# Mutating a Minibinder Against a Clp R Domain

Target, a Clp R domain-containing protein from Actinomycetota: MFEKFTAGARTTVTRALEEARLRGDRRIGTEHLLLGILHEPDSAAVRCLGIDLDDARTALADLDRSALAAIGIDVRGVERPPVPASRKRTPFTSGARSVLPRALGEVKQTGGRRLGPEHLLLALLDRERPDPAAELLGLLGVDRTAVRQRLRETDAAA

Starting binder, 65 residues: QDDDDDDDDAFFDDDDDDEDSAVKRRLYFKAKDRIPLTFDDPRQAEFILMRFASWLDFFVSLAAA

Predicted starting complex, target first:
Amino acid sequence: MFEKFTAGARTTVTRALEEARLRGDRRIGTEHLLLGILHEPDSAAVRCLGIDLDDARTALADLDRSALAAIGIDVRGVERPPVPASRKRTPFTSGARSVLPRALGEVKQTGGRRLGPEHLLLALLDRERPDPAAELLGLLGVDRTAVRQRLRETDAAA
Amino acid sequence: QDDDDDDDDAFFDDDDDDEDSAVKRRLYFKAKDRIPLTFDDPRQAEFILMRFASWLDFFVSLAAA
């Protein structure tokens, strides 16, 4: 399984972990996997998405702020301490764990090559509300059908 | 080159013996009780609880102070 990951896909997961730690999150979620993809602006995945990392970070903070405000908790100006590096493994959320089998399915659809960031992105694009990646993409105005189409066109041109 | 990032073990860490579990459960139910009854989309309530859960370790650290 792990030999099926490209260097780009492994980098994506490492960056997702770093983003989670910086936010003070103790689990890697689909929102962090999306941020991890955005760390490589020259990738086909990011070019097809058309959003940048700083805008996604801001939108994610806004989602947290809005959700907590709905139950009377105000976190404007609150920065959670980053999670320090640890020997303990950082667990994935159940949603993020579901992304891997879906991404492997996308690899099979493209002829059985290795799992890259584009397959992780295709799997994230299939998440439905209220999944955090789906909510984040929606807030950022991403047309998920159009992104899928652009990814397929990029793959076909190769 | 070291390729230790190939290990899947990071994806399946279970940590359910946290001694803060009772505090986390209490805070979670308090948050659930605050969700406005006027919400007509259950996905809104579910999303709110997911975001609260993502902040829960921080809230527990404040309660322990």

The target site combined a hydrophobic patch (Leu63, Ala67, Leu68, Ile71, Ile73, Val75 and Val78) with charged residues, including Asp25, Arg26, Glu31, Asp64 and Arg80, and a loop carrying Arg129 and Pro130. The binder lay against it mainly through helix 3.

All structures and binding outcomes here were calculated, not measured. Each variant was built on the best design so far, called the reference, and compared with it.

## Asp9 to Glu, Asp57 to Pro, Ala64 to Lys

Binder Asp57, in helix 3, formed a salt bridge with target Arg26, while binder Asp9 and Ala64 had no steady contacts. The variant was predicted to be neutral and was not kept. Pro57 still packed against that arginine, suggesting that the charge pair was dispensable.

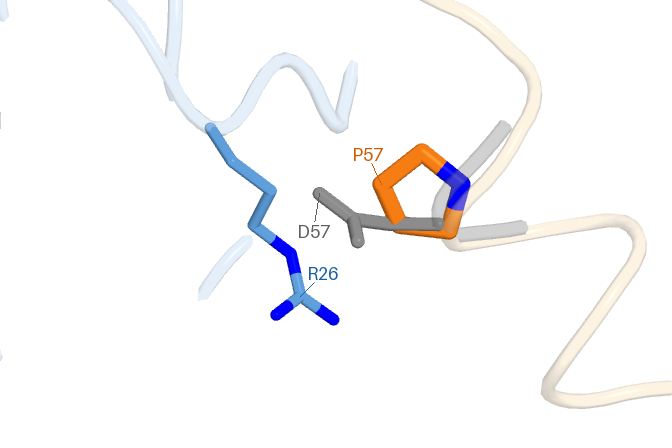
Asp57 to Pro beside target Arg26, with the old side chain gray, the new one orange and target residues blue. Only one of the repeated predictions is pictured each time, with dashes for its possible hydrogen bonds; the text follows the consensus of the predictions, so the two can differ.

## Ile35 to Val, Ser54 to Tyr

Binder Ile35 grazed target Ile71, and the backbone of binder Ser54 hydrogen-bonded to target Arg80. This variant was a poorer predicted binder. Tyr54 kept the backbone bond, packed against target Asp25, Arg27 and His32, and hydrogen-bonded to Glu31, while Val35 had no steady contact. The binder also shifted, loosening contacts elsewhere, which may have offset the gains.

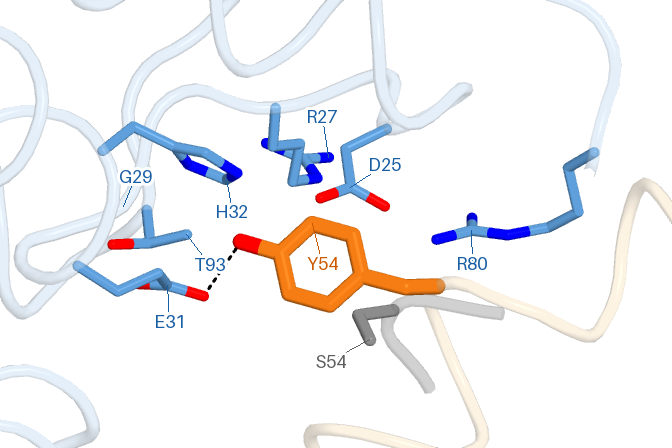
Ser54 to Tyr among target Asp25, Arg27, Glu31, His32 and Arg80.

## Asp9 to Glu, Met50 to Gln

Binder Met50 lay against target Pro130 and Pro132; binder Asp9 had no steady partner. The prediction was essentially unchanged. Gln50 packed on Pro132 and hydrogen-bonded to the Pro130 backbone, so a polar side chain of similar length appeared acceptable here.

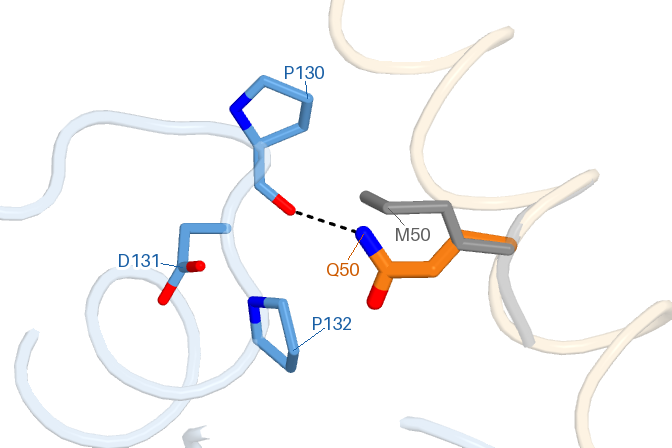
Met50 to Gln beside target Pro130 and Pro132.

## Arg34 to Leu, Arg51 to Tyr, Phe58 to Leu

Binder Arg34 packed on target Ile71. Binder Arg51 formed salt bridges with target Glu31 and Asp64, and binder Phe58 covered target Val78, Arg80 and Pro81. The calculation strongly disfavored the variant. Tyr51 packed on target Asp64 and Ala67 but could not pair charges, Leu58 reached only Arg80, and Leu34 had no steady contact. Lost salt bridges and reduced packing probably both mattered.

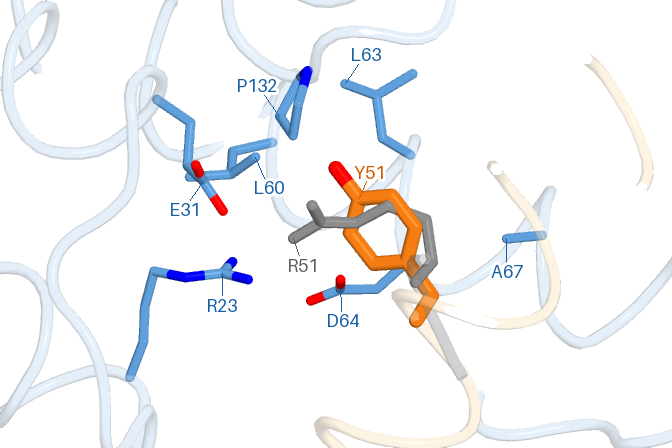
Arg51 to Tyr near target Glu31, Asp64 and Ala67.

## Glu46 to Arg, Met50 to Gln

Binder Glu46 and Met50 both touched target Pro130, and the methionine also reached Pro132. The variant came out level in the prediction. Arg46 still packed on Pro130, and Gln50 on Pro132. Tolerance of the charge reversal suggested that position 46 offered surface contact more than electrostatic attraction.

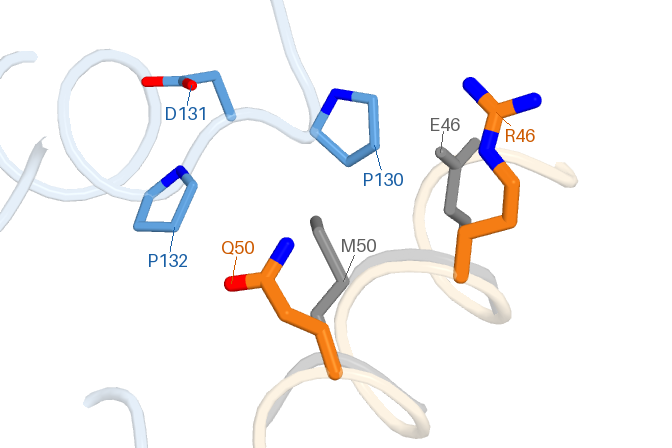
Glu46 to Arg and Met50 to Gln beside target Pro130 and Pro132.

## Asp9 to Glu, Arg34 to Gly, Phe47 to Ala

Binder Phe47 sat among target Leu63, Ala67, Pro130, Pro132 and Glu135. Binder Arg34 touched target Ile71, and binder Asp9 had no steady partner. These mutations were predicted to destabilize the complex greatly. Ala47 only brushed Pro130 and Glu135, Gly34 lost its contact, and the binder shifted, bringing Glu9 against target Met1 and Phe2. The emptied pocket was a likely cause, although glycine may also have weakened helix 2.

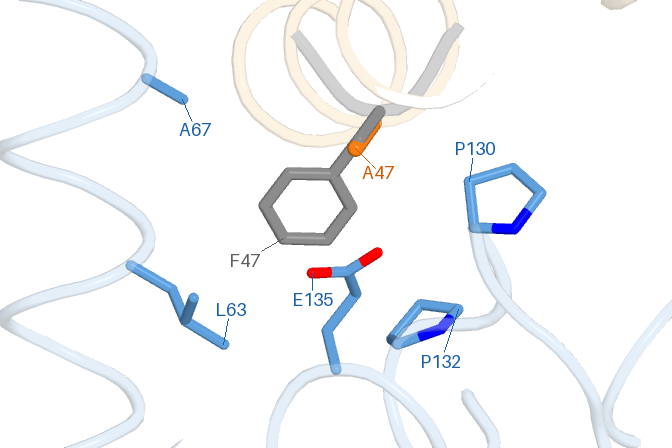
Phe47 to Ala among target Leu63, Ala67, Pro130, Pro132 and Glu135.

## Asp5 to Glu, Asp8 to Leu, Ser54 to Tyr

Binder Asp5 and Asp8, in helix 1, had no steady contacts, and Ser54 had its backbone bond to target Arg80. The calculation showed no clear preference, so the starting design remained the reference. Tyr54 again reached target Asp25, Arg27 and His32, while Glu5 and Leu8 found no partners. Binder Met50 left both target prolines, 130 and 132, perhaps canceling the gain.

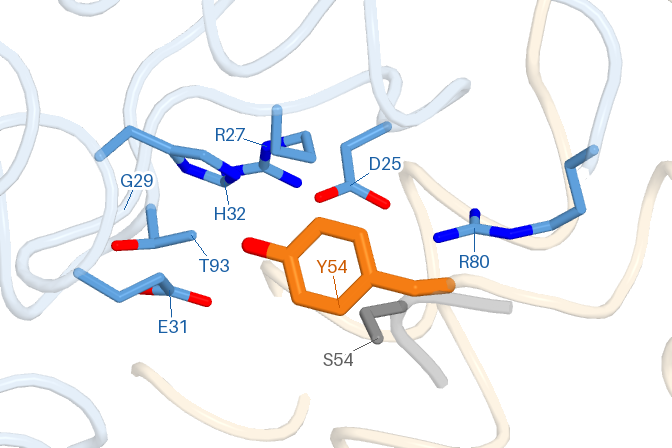
Ser54 to Tyr near target Asp25, Arg27, His32 and Arg80.

## Asp13 to Leu, Asp41 to Ser, Phe47 to Arg

Binder loop residues Asp13 and Asp41 lightly touched target Pro91 and Arg129, respectively, while binder Phe47 filled its pocket. The variant fell far behind in the prediction, with no reliable binding arrangement. A charged arginine plausibly suited the largely nonpolar pocket poorly, though the loop mutations may have contributed.

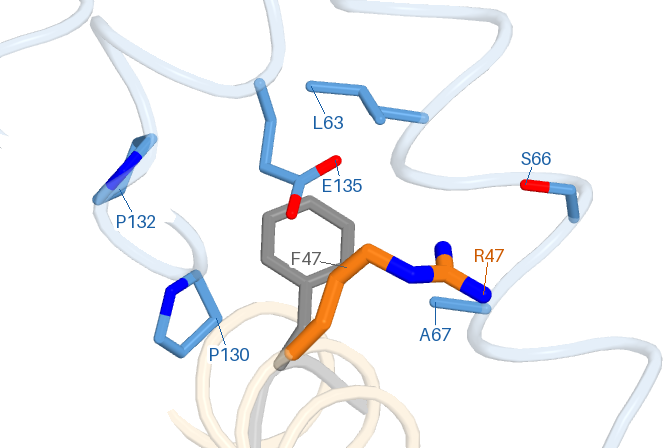
Phe47 to Arg among target Leu63, Ala67, Pro130, Pro132 and Glu135.

## Asp9 to Glu, Arg34 to Phe, Asp57 to Pro

Binder Arg34 packed on target Ile71, binder Asp57 paired with target Arg26, and binder Asp9 had no steady contact. The variant was a better predicted binder and became the reference. Pro57 packed on target Arg26, which gained a salt bridge to binder Asp16, and binder Ile35 settled against target Ile71. Neither Glu9 nor Phe34 touched the target steadily. The earlier neutral variant with Glu9 and Pro57 hinted at a role for Phe34, but it also carried Lys64, and direct contacts did not explain the gain.

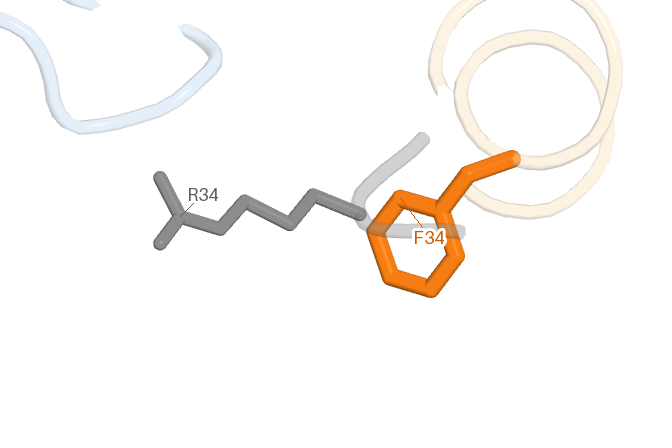
Arg34 to Phe, with the old binder laid onto the new pose and no target residue close enough to draw.

## Pro36 to Arg, Ser54 to Tyr

Binder Pro36, in helix 2, had no steady contact, and Ser54 still bonded to target Arg80. The pair was predicted to be beneficial, and both mutations were carried into the new reference. Tyr54 kept the backbone bond and packed on target Asp25 and His32. Arg36 found no partner, but replacing proline may have steadied the helix. Since Tyr54 had also appeared in poorer and neutral variants, any benefit from it seemed to depend on context.

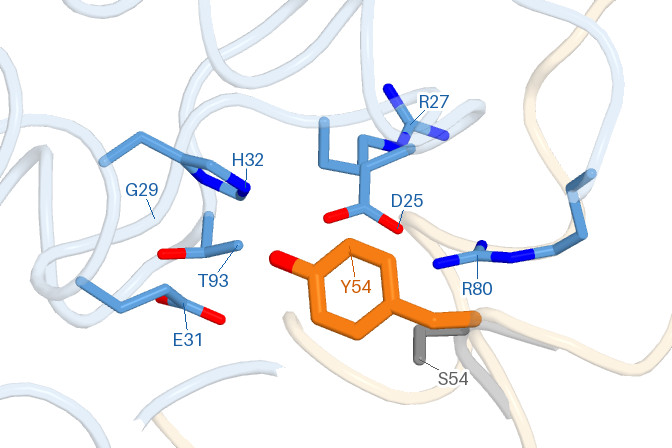
Ser54 to Tyr beside target Asp25, His32 and Arg80.

## Phe47 to Met, Trp55 to Val

Binder Phe47 occupied the pocket by target Leu63 and Pro132. Binder Trp55 hydrogen-bonded to target Asp64 and packed on Leu68, Val75, Val78 and Arg80. The variant was a much poorer predicted binder and could not be placed confidently. Both replacements were hydrophobic, so the loss of ring shape, bulk or the indole hydrogen bond was the likely problem.

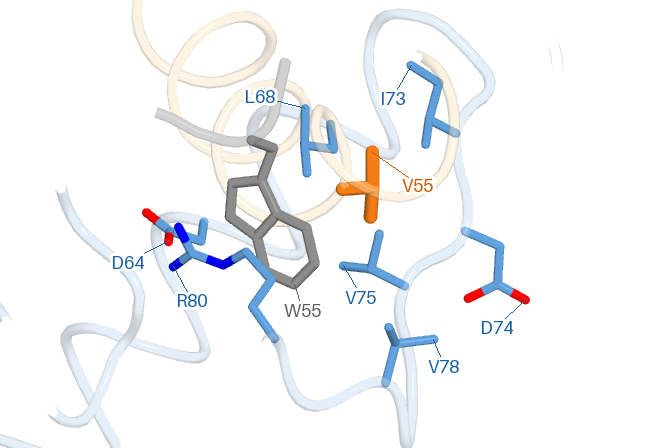
Trp55 to Val, laid onto the reference pose near target Asp64, Leu68, Val75, Val78 and Arg80.

## Asp3 to Asn, Phe39 to Arg, Pro57 to Gln

In the reference, the backbone of binder Asp3 bonded to target Ser94, binder Phe39 covered target Ala70 and Ile71, and binder Pro57 touched target Arg26. The combination was predicted to be strongly deleterious. Gln57 gained a hydrogen bond to that arginine, but Asn3 and Arg39 had no steady contacts, and binder Ile35 left Ile71. Uncovering this nonpolar surface may have cost more than the new bond returned.

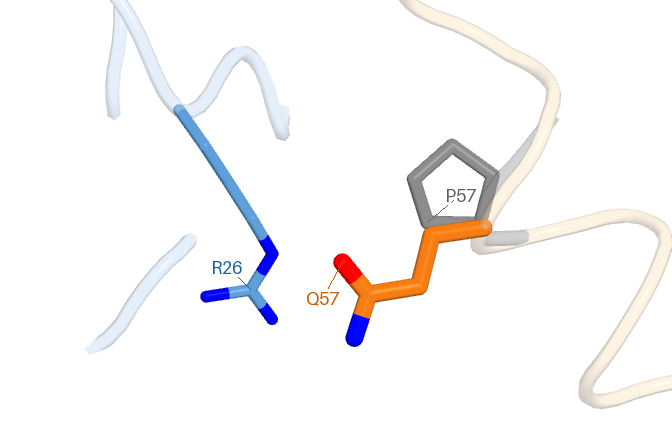
Pro57 to Gln beside target Arg26.

## Asp15 to Glu, Met50 to Gln

Binder Asp15, in a loop, grazed target Lys88, and binder Met50 packed on target Pro132. The variant tied with the reference in the prediction. Gln50 kept its contact, while the longer Glu15 formed a salt bridge with target Arg87 and a hydrogen bond to the Arg89 backbone. Such peripheral polar contacts may add little because water competes for them.

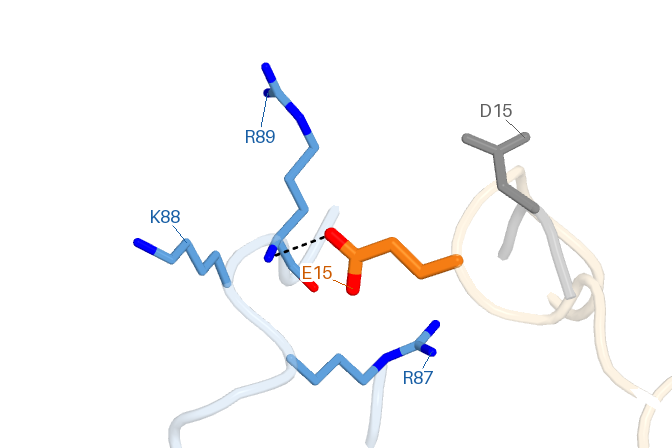
Asp15 to Glu near target Arg87, Lys88 and Arg89.

## Asp3 to Pro, Met50 to Ile, Pro57 to Ala

Binder Asp3, Met50 and Pro57 contacted target Ser94, Pro132 and Arg26, respectively. The calculation heavily disfavored the variant and found no dependable pose. Proline lacks a backbone NH, which might have disturbed the bond to Ser94, and branched Ile50 or small Ala57 might have fitted less well. These effects could not be separated.

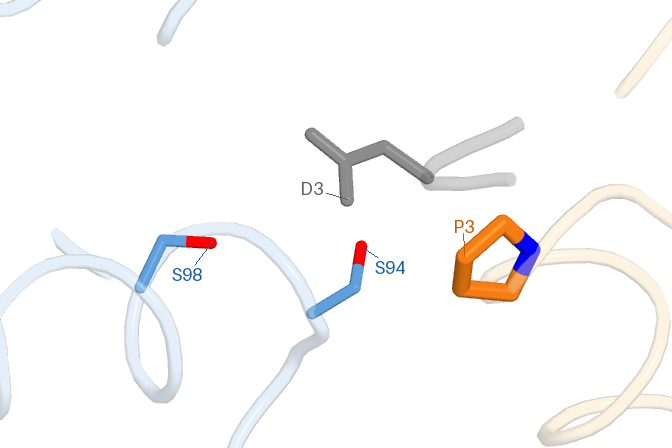
Asp3 to Pro, laid onto the reference pose near target Ser94 and Ser98.

## Phe11 to Glu, Tyr54 to Lys, Trp55 to Asp

Binder Phe11 packed on target Arg27, binder Tyr54 on target Asp25 and His32, and binder Trp55 on the patch around target Leu68. Exchanging these rings for charges was predicted to destabilize the complex severely, and no trustworthy pose emerged. Asp55 would have put a negative charge beside both nonpolar surface and target Asp64, a plausible part of the penalty.

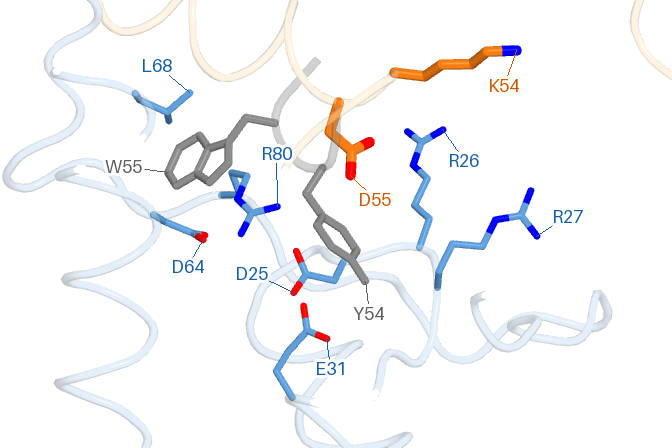
Tyr54 to Lys and Trp55 to Asp, laid onto the reference pose near target Asp25, Asp64, Leu68 and Arg80.

## Asp6 to Asn, Tyr54 to Trp

Binder Asp6 formed a salt bridge with target Arg97, and binder Tyr54 lay against target Asp25 and His32. The variant came out behind in the prediction. Asn6 lost the bridge, while Trp54 kept Asp25 and the Arg80 backbone bond but exchanged His32 for target Arg27 and Thr93. Either the missing charge or the bulkier ring could have been responsible.

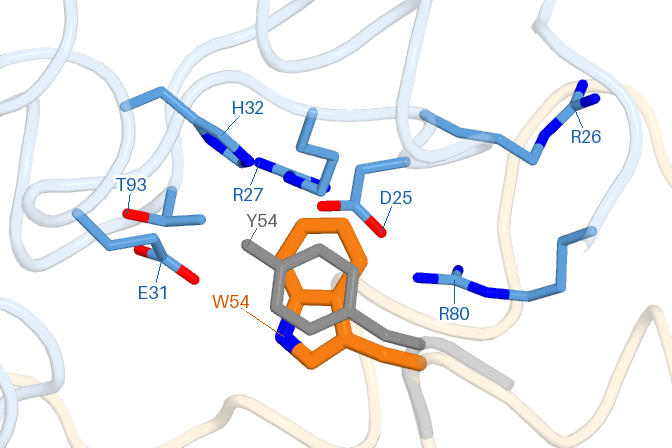
Tyr54 to Trp among target Asp25, Arg27, His32, Arg80 and Thr93.

## Asp6 to Glu, Arg43 to Ala

Binder Asp6 paired with target Arg97, and binder Arg43 packed on target Arg129 and Pro130. The mutations were predicted to be neutral. Glu6 only grazed Arg97, and Ala43 retained just Pro130. The Asp6 salt bridge thus looked nonessential, pointing tentatively to Trp54 as the previous variant's liability.

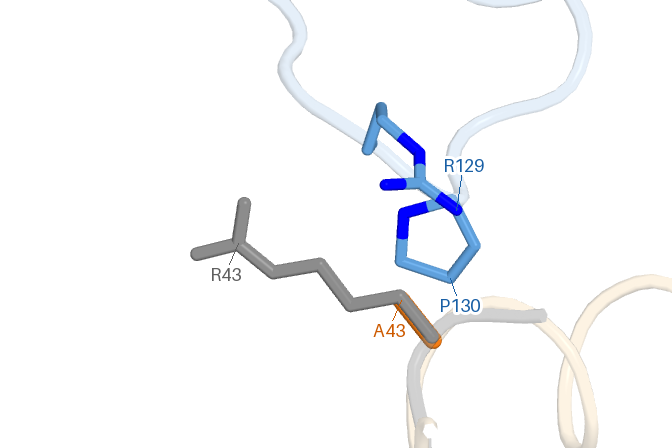
Arg43 to Ala beside target Arg129 and Pro130.

## Ile35 to Val, Arg43 to Ala

Binder Ile35 packed on target Ile71, and binder Arg43 on target Arg129 and Pro130. The calculation again saw little difference. Val35 touched Ile71 only lightly, and Ala43 kept Pro130. Both positions apparently tolerated trimming in this background.

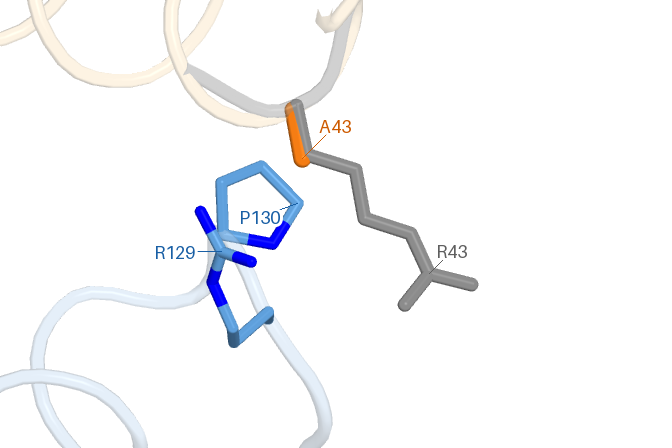
Arg43 to Ala near target Arg129 and Pro130.

## Phe39 to Leu, Phe52 to Trp, Trp55 to Ile

Binder Phe39 covered target Ala70 and Ile71, binder Phe52 packed on target Leu68, Ile71 and Ile73, and binder Trp55 lay alongside, bonded to target Asp64. The variant was a far poorer predicted binder, without a credible pose. All the replacements were hydrophobic, which suggested that this patch required particular shapes.

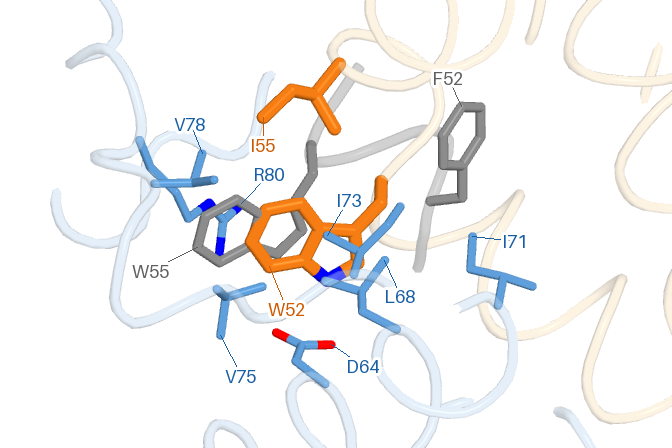
Phe52 to Trp and Trp55 to Ile, laid onto the reference pose near target Asp64, Leu68, Ile71 and Ile73.

## The Final Design and Its Interface

The best design carried Asp9 to Glu, Arg34 to Phe, Pro36 to Arg, Ser54 to Tyr and Asp57 to Pro. It was a far better predicted binder than the start, with a confidently modelled interface in which binder Phe34 did pack on target Ile71.

Final binder: QDDDDDDDEAFFDDDDDDEDSAVKRRLYFKAKDFIRLTFDDPRQAEFILMRFAYWLPFFVSLAAA

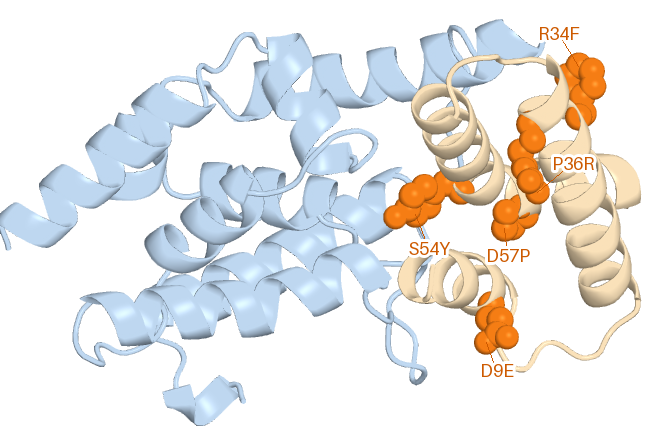
The final complex, with the target pale blue, the binder pale orange and side chains that differ from the start as orange spheres.

The predictions favored an aromatic face on binder helix 3: Phe47 between target Leu63 and Pro132, Phe52 and Phe59 by target Ile73, Trp55 spanning target Asp64 and the hydrophobic patch, and Phe58 against target Val78 and Pro81. They also favored keeping binder Arg51 opposite target Glu31 and Asp64, and binder Phe39 over target Ile71. Binder Tyr54 suited target Asp25 and His32 in the final background. Because mutations always came in groups, these individual roles remain inferences.

Binder positions 6, 15, 35, 43 and 46 tolerated the substitutions tried, position 50 accepted glutamine, and extra peripheral polar contacts brought no clear predicted gain. The calculations argued most consistently against smaller or charged side chains at binder positions 47 and 55: every variant that replaced either ring was strongly disfavored.